The target was an ESX-1 secretion-associated protein from Pseudonocardiaceae, or possibly one domain of it.

Target sequence: MTAKFDVRLDGILEFAGTSERRGERFDEVVAALEAARVGRESFGKMPSSGEIYSTYEERVNSTLADLKECAEAMRDIAESVRDTSQEYRNLDTGLGEVMDRISQAMSGIQAPKVGG

Its binding site lay along helices and combined hydrophobic side chains with both acidic and basic ones. The binder was a 72-residue minibinder with two helices.

Starting design: SLAKKFRRENFKALKETFKEAKEIEEEAEEEEDESEEAEAKTSAKISKAIARLAEESAKNFKKLIKAILARL

In the starting complex, the binder's first helix ran past target residues Cys70, Met74, Asp76 and Ile77, while its second followed Arg8, Phe15, Arg22 and Phe26. Each candidate carried one substitution and was compared with the parent, meaning the best design up to that point. All structures and outcomes came from computational prediction of the interface, and nothing was measured in a laboratory.

## Candidate 1: F18Y

F18Y, in the first helix, made the modelled interaction much weaker. Binder Phe18 had rested against target Ile12 and Thr84, whereas the tyrosine variant could not be placed reliably. The added hydroxyl may have been costly to bury in a largely nonpolar spot.

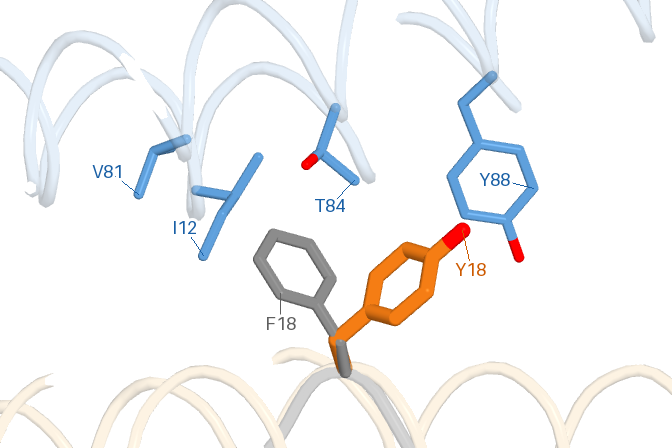
F18Y laid onto the parent's pose near target Ile12, Val81, Thr84 and Tyr88, with the old side chain gray, the new one orange and target residues blue. Here and below, any dashes link polar atoms that lie close in one sampled model; some don't hold up in repeat predictions, and the text doesn't count them.

## Candidate 2: F11M

The calculation strongly disfavored F11M in the first helix. Methionine reached the same target residues as phenylalanine: Asp76, Ile77 and Ser80. Nearby contacts rearranged, however, with binder Ser1 gaining a hydrogen bond to target Glu69 and binder Phe6 losing target Phe26 and Cys70. A flexible chain probably seated the helix less well than a broad, rigid ring.

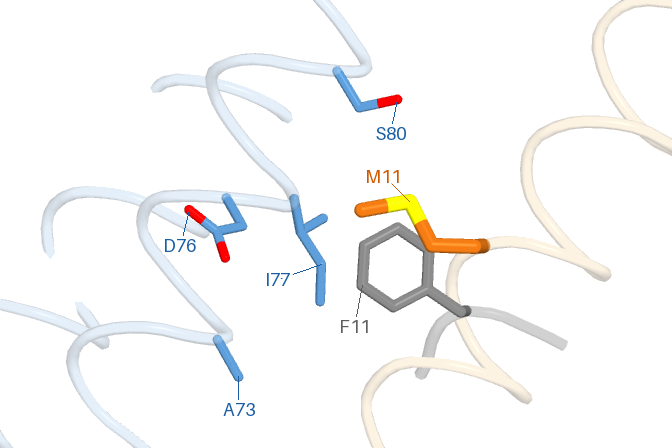
F11M beside target Ala73, Asp76, Ile77 and Ser80.

## Candidate 3: L2H

L2H, at the beginning of the first helix, was far inferior by the score. Binder Leu2 had only grazed target Asp66, yet histidine left the binding arrangement uncertain. So marginal a contact did not explain the result.

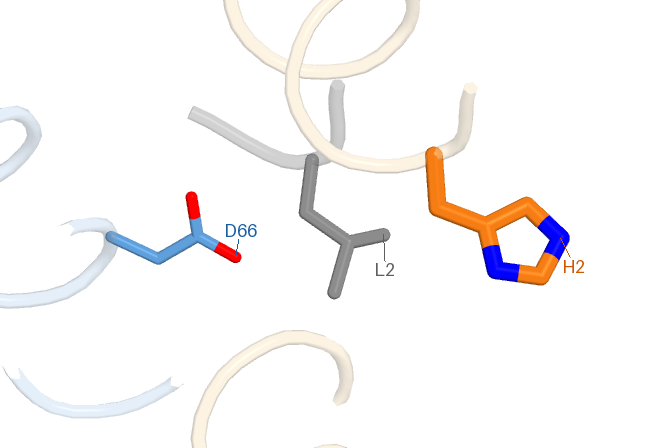
L2H superimposed on the parent's pose, with target Asp66.

## Candidate 4: S1Y

At the binder's amino terminus, S1Y underperformed badly in silico. Serine had made only glancing contact with target Asp66, and no dependable complex was obtained with tyrosine. Serine often caps the start of a helix, which might have mattered, but the contacts offered no clear cause.

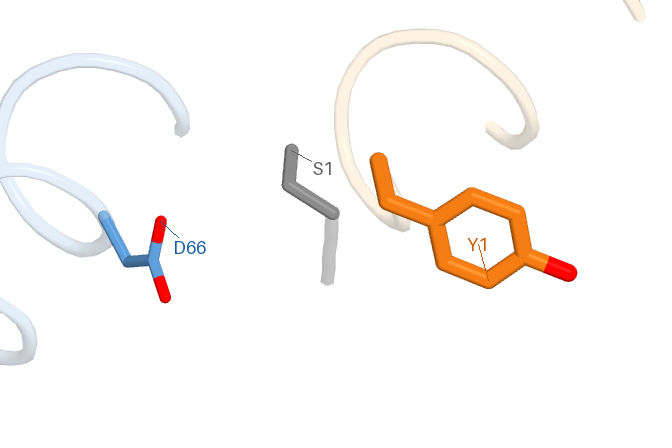
S1Y overlaid on the parent's pose near target Asp66.

## Candidate 5: L53S

L53S, in the second helix, was predicted to be very harmful. Binder Leu53 had lain against target Phe15, and with serine the model no longer docked the binder with confidence. A small polar group was presumably a poor replacement for leucine's hydrophobic cover over the ring.

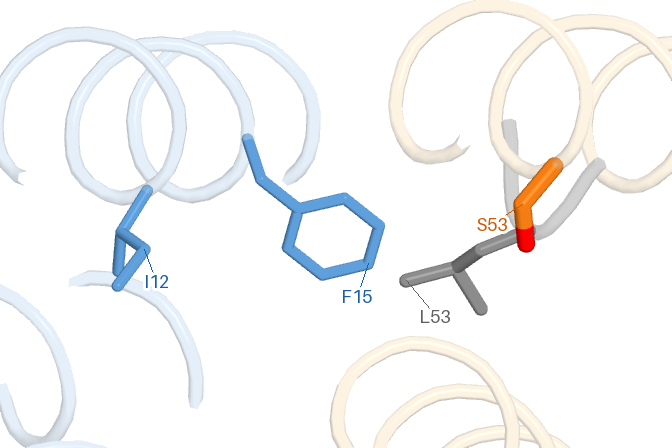
L53S with target Ile12 and Phe15.

## Candidate 6: F6L

The modelled interaction became weaker with F6L. Like the phenylalanine it replaced in the first helix, leucine touched target Phe26, Cys70 and Met74. Elsewhere, binder Ala3 gained target Cys70 and binder Phe11 lost target Asp76. Leucine preserved the nonpolar character but probably filled this aromatic and sulfur-rich pocket less completely.

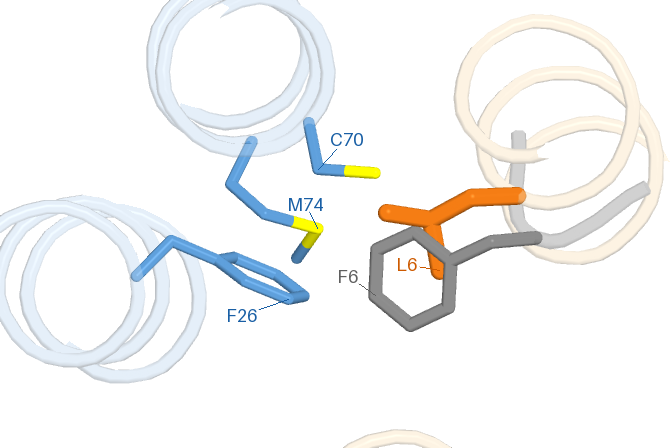
F6L among target Phe26, Cys70 and Met74, with the parent laid onto the new pose.

## Candidate 7: A3M

A3M was heavily disfavored by the calculation. Binder Ala3, early in the first helix, had sat against target Asp66 and Glu69, while the methionine variant had no trustworthy placement. There may have been room for little more than a methyl group.

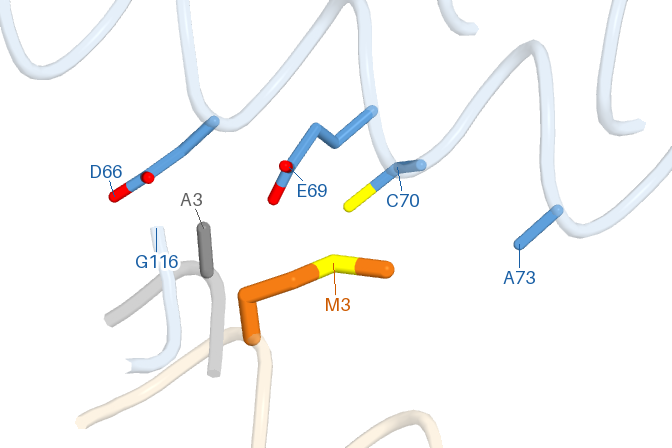
A3M near target Asp66, Glu69, Cys70 and Ala73.

## Candidate 8: R71L

Near the end of the second helix, R71L proved greatly inferior by the score. Binder Arg71 had leaned on target Arg59 and formed a salt bridge with Asp66. Leucine held no consistent contact, the binder shifted, and its Ile50 lost target Gly11. The charge pair had probably helped to anchor this end of the helix.

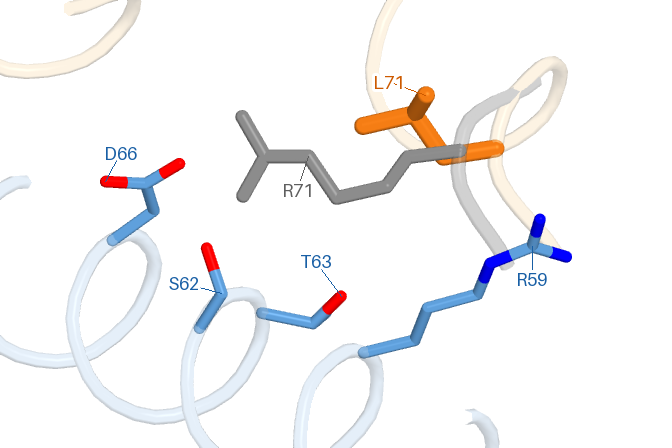
R71L with target Arg59, Ser62, Thr63 and Asp66.

## Candidate 9: F11N

F11N weakened the modelled interaction sharply. Where phenylalanine had covered target Asp76, Ile77 and Ser80, asparagine gave no well-defined complex. Taken with the methionine result, this suggested that binder position 11 needed a large hydrophobic surface, perhaps specifically an aromatic one.

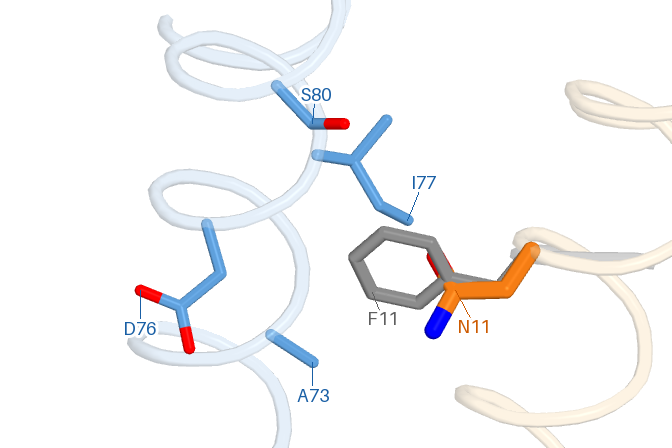
F11N alongside target Ala73, Asp76, Ile77 and Ser80.

## Candidate 10: R7Y

The first-helix substitution R7Y was predicted to be highly harmful. Binder Arg7 had lain across target Ala73 and formed a salt bridge with Asp76, whereas the variant's position on the target was unresolved. Tyrosine could not supply the positive charge, a likely reason for the loss.

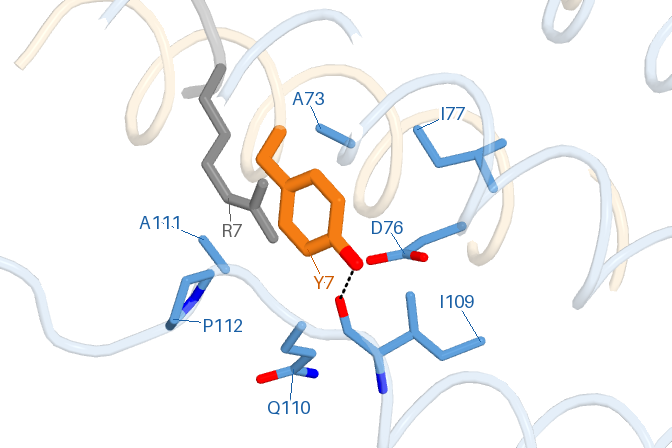
R7Y near target Ala73, Asp76, Ile77 and the stretch from Ile109 to Pro112.

## Candidate 11: F61E

F61E, in the second helix, outperformed the parent in silico. Binder Phe61 had contacted target Arg22, Arg25 and Phe26. Glutamate stayed against Arg22 and added a salt bridge to it. An acid apparently suited a patch with two arginines better than an uncharged ring did. This candidate replaced the starting design as the parent.

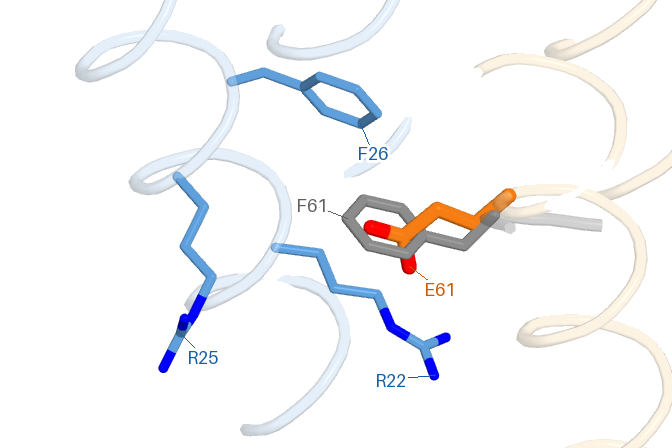
F61E with target Arg22, Arg25 and Phe26.

## Candidate 12: F6Y

F6Y was far inferior to the new parent by the score. Tyrosine retained the contacts with target Phe26, Cys70 and Met74, and distant binder Glu39 gained a salt bridge to target Arg8. The contacts alone therefore did not explain the drop, though burying a hydroxyl in a nonpolar pocket was a plausible cost.

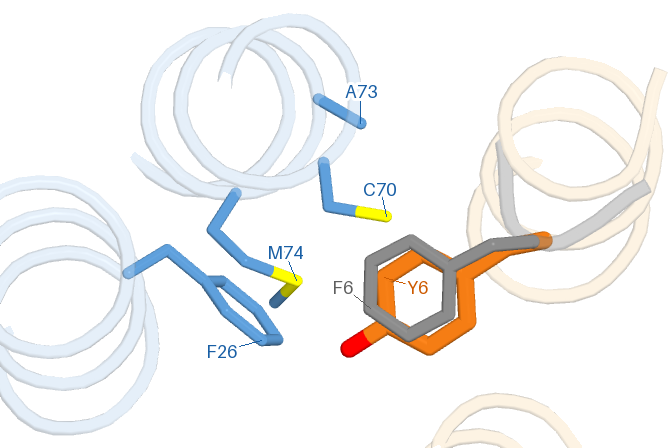
F6Y among target Phe26, Cys70, Ala73 and Met74.

## Candidate 13: E25Y

E25Y, in the first helix, left the modelled interaction about as strong as before. Glutamate's salt bridge to target Arg8 gave way to tyrosine packing against target Phe5, and binder Arg71 gained a backbone hydrogen bond with target Arg59. Gains and losses may have cancelled, and the substitution was not retained.

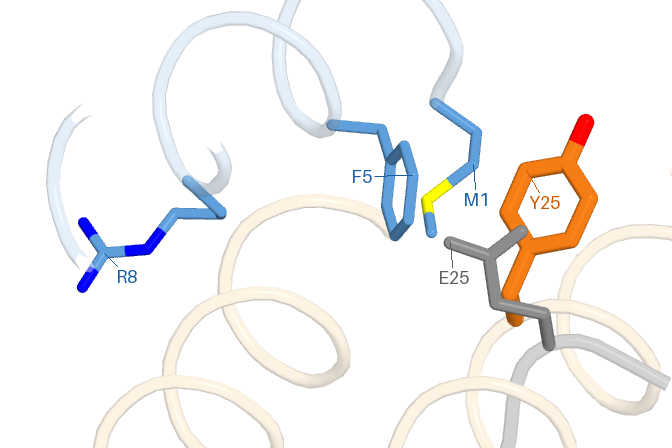
E25Y beside target Met1, Phe5 and Arg8.

## Candidate 14: L64A

The calculation favored L64A in the second helix. Leucine had pressed against target Phe26 and Cys70, while alanine scarcely reached Phe26. New contacts appeared elsewhere, as binder Phe6, Ile65 and Ile68 met target Ala73, Phe26 and Thr63, respectively. Removing bulk seemingly let the surrounding residues settle closer. The candidate, carrying both F61E and L64A, became the parent.

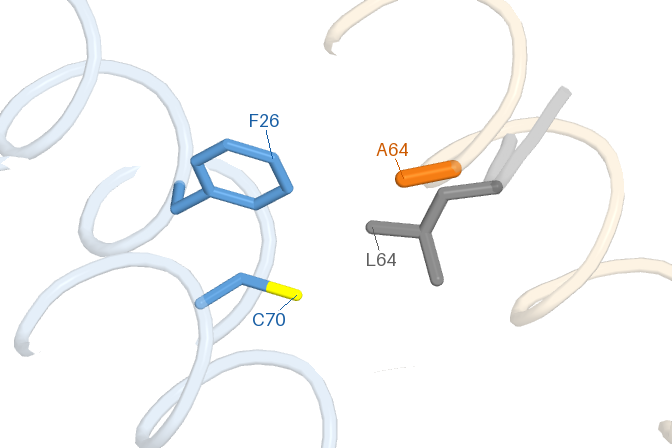
L64A with target Phe26 and Cys70.

## Candidate 15: A54N

A54N was predicted to be harmless but no help, and was not carried forward. Asparagine kept this second-helix position against target Phe15 and added a backbone hydrogen bond with target Arg22, while binder Ser43 gained a hydrogen bond to target Arg8. The cost of stripping water from polar groups may have offset these bonds.

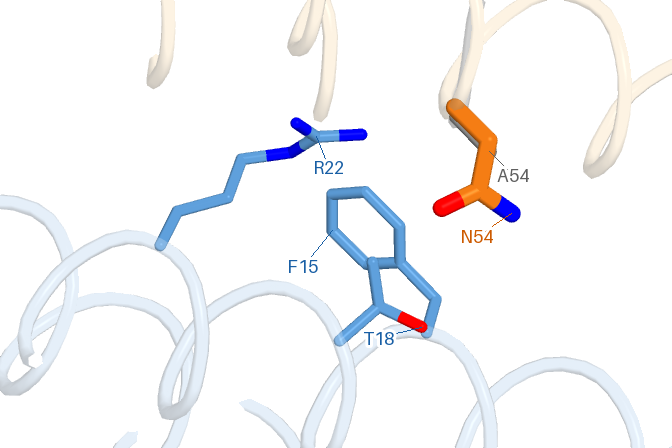
A54N near target Phe15, Thr18 and Arg22.

## Candidate 16: K66E

K66E performed on a par with the parent in silico and was set aside. Neither lysine nor glutamate at this second-helix position engaged the target persistently, which probably explained why the charge reversal was tolerated.

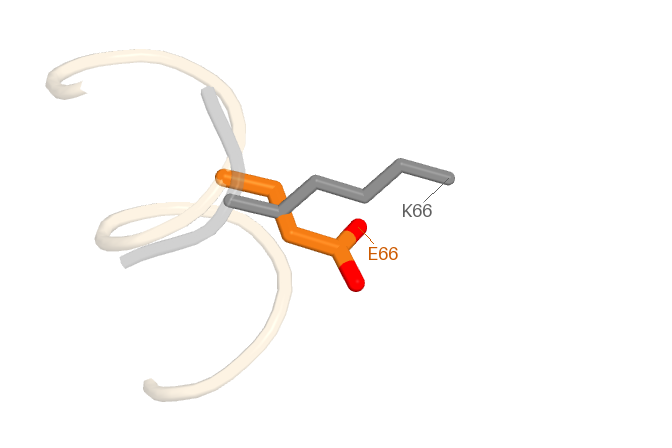
K66E, with no target residue close enough to be drawn.

## Candidate 17: E39D

The calculation was essentially indifferent to E39D, early in the second helix. Aspartate kept glutamate's contact with target Lys4 and formed a salt bridge with target Arg8, which also gained a hydrogen bond with binder Ser43. Competition from water may have limited their value, and the parent was kept.

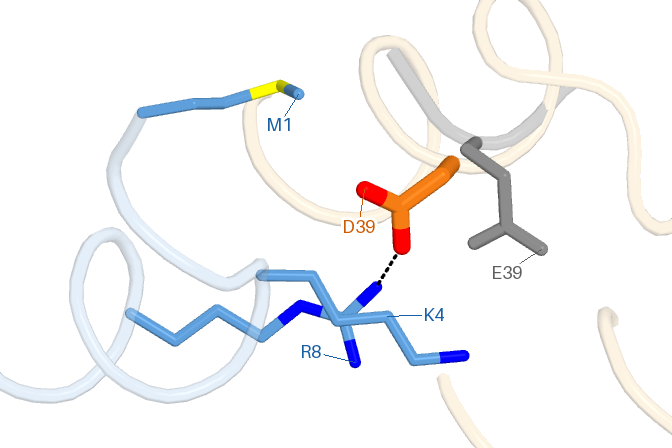
E39D beside target Met1, Lys4 and Arg8.

## Candidate 18: F6Q

With F6Q, the modelled interaction became far weaker. In this parent, binder Phe6 had nestled among target Phe26, Cys70, Ala73 and Met74, but glutamine yielded no reliable arrangement. As with tyrosine, the pocket appeared to tolerate a polar group poorly.

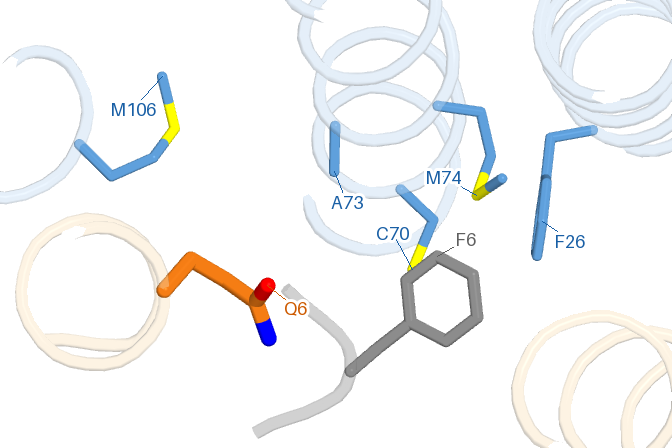
F6Q laid onto the parent's pose among target Phe26, Cys70, Ala73, Met74 and Met106.

## Candidate 19: L53F

L53F underperformed the parent by a wide margin in silico. Phenylalanine still touched target Phe15, but binder Ala54 and Ser57 lost their contacts with that ring. New packing of binder Asn10 against target Met74, and of binder Leu14 against target Phe15 and Met106, did not compensate. Serine had probably been too small and polar here, and phenylalanine too bulky.

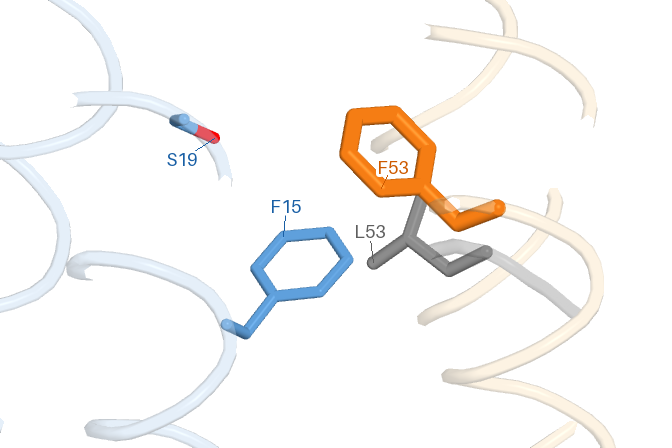
L53F with target Phe15 and Ser19.

## The best design and the target's preferences

The best design was candidate 14, which combined F61E and L64A and was far superior to the starting design by the score.

Final sequence: SLAKKFRRENFKALKETFKEAKEIEEEAEEEEDESEEAEAKTSAKISKAIARLAEESAKNEKKAIKAILARL

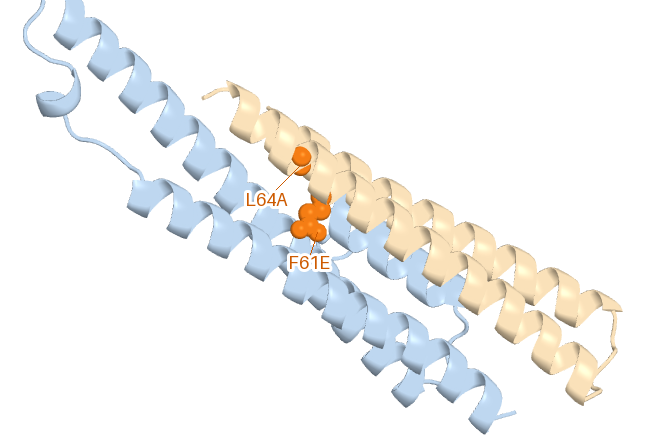
The whole final complex, with the target pale blue, the binder pale orange and the side chains changed by F61E and L64A as orange spheres.

In this confidently predicted complex, hydrophobic residues carried much of the interface. The predictions favored phenylalanine at binder position 6, in the pocket of target Phe26, Cys70, Ala73 and Met74, at position 11 over target Ile77, and at position 18 against target Ile12. They preferred a medium-sized leucine at position 53, beside target Phe15, and small alanines at positions 3 and 64.

Around this core, the predictions favored complementary charges. Binder Arg7 paired with target Asp76, binder Arg71 with target Asp66, and binder Glu61 with both target Arg22 and Arg25 in the final model. Binder positions 25, 39, 54 and 66 each tolerated the one substitution tried, without predicted gain.

The changes to avoid, according to the calculation, were polar groups at the hydrophobic anchors, smaller replacements for Phe6 or Phe11, added bulk at positions 3 and 53, and the loss of either paired arginine. Ser1 and Leu2 were also favored over the replacements tried, although their contacts did not reveal why.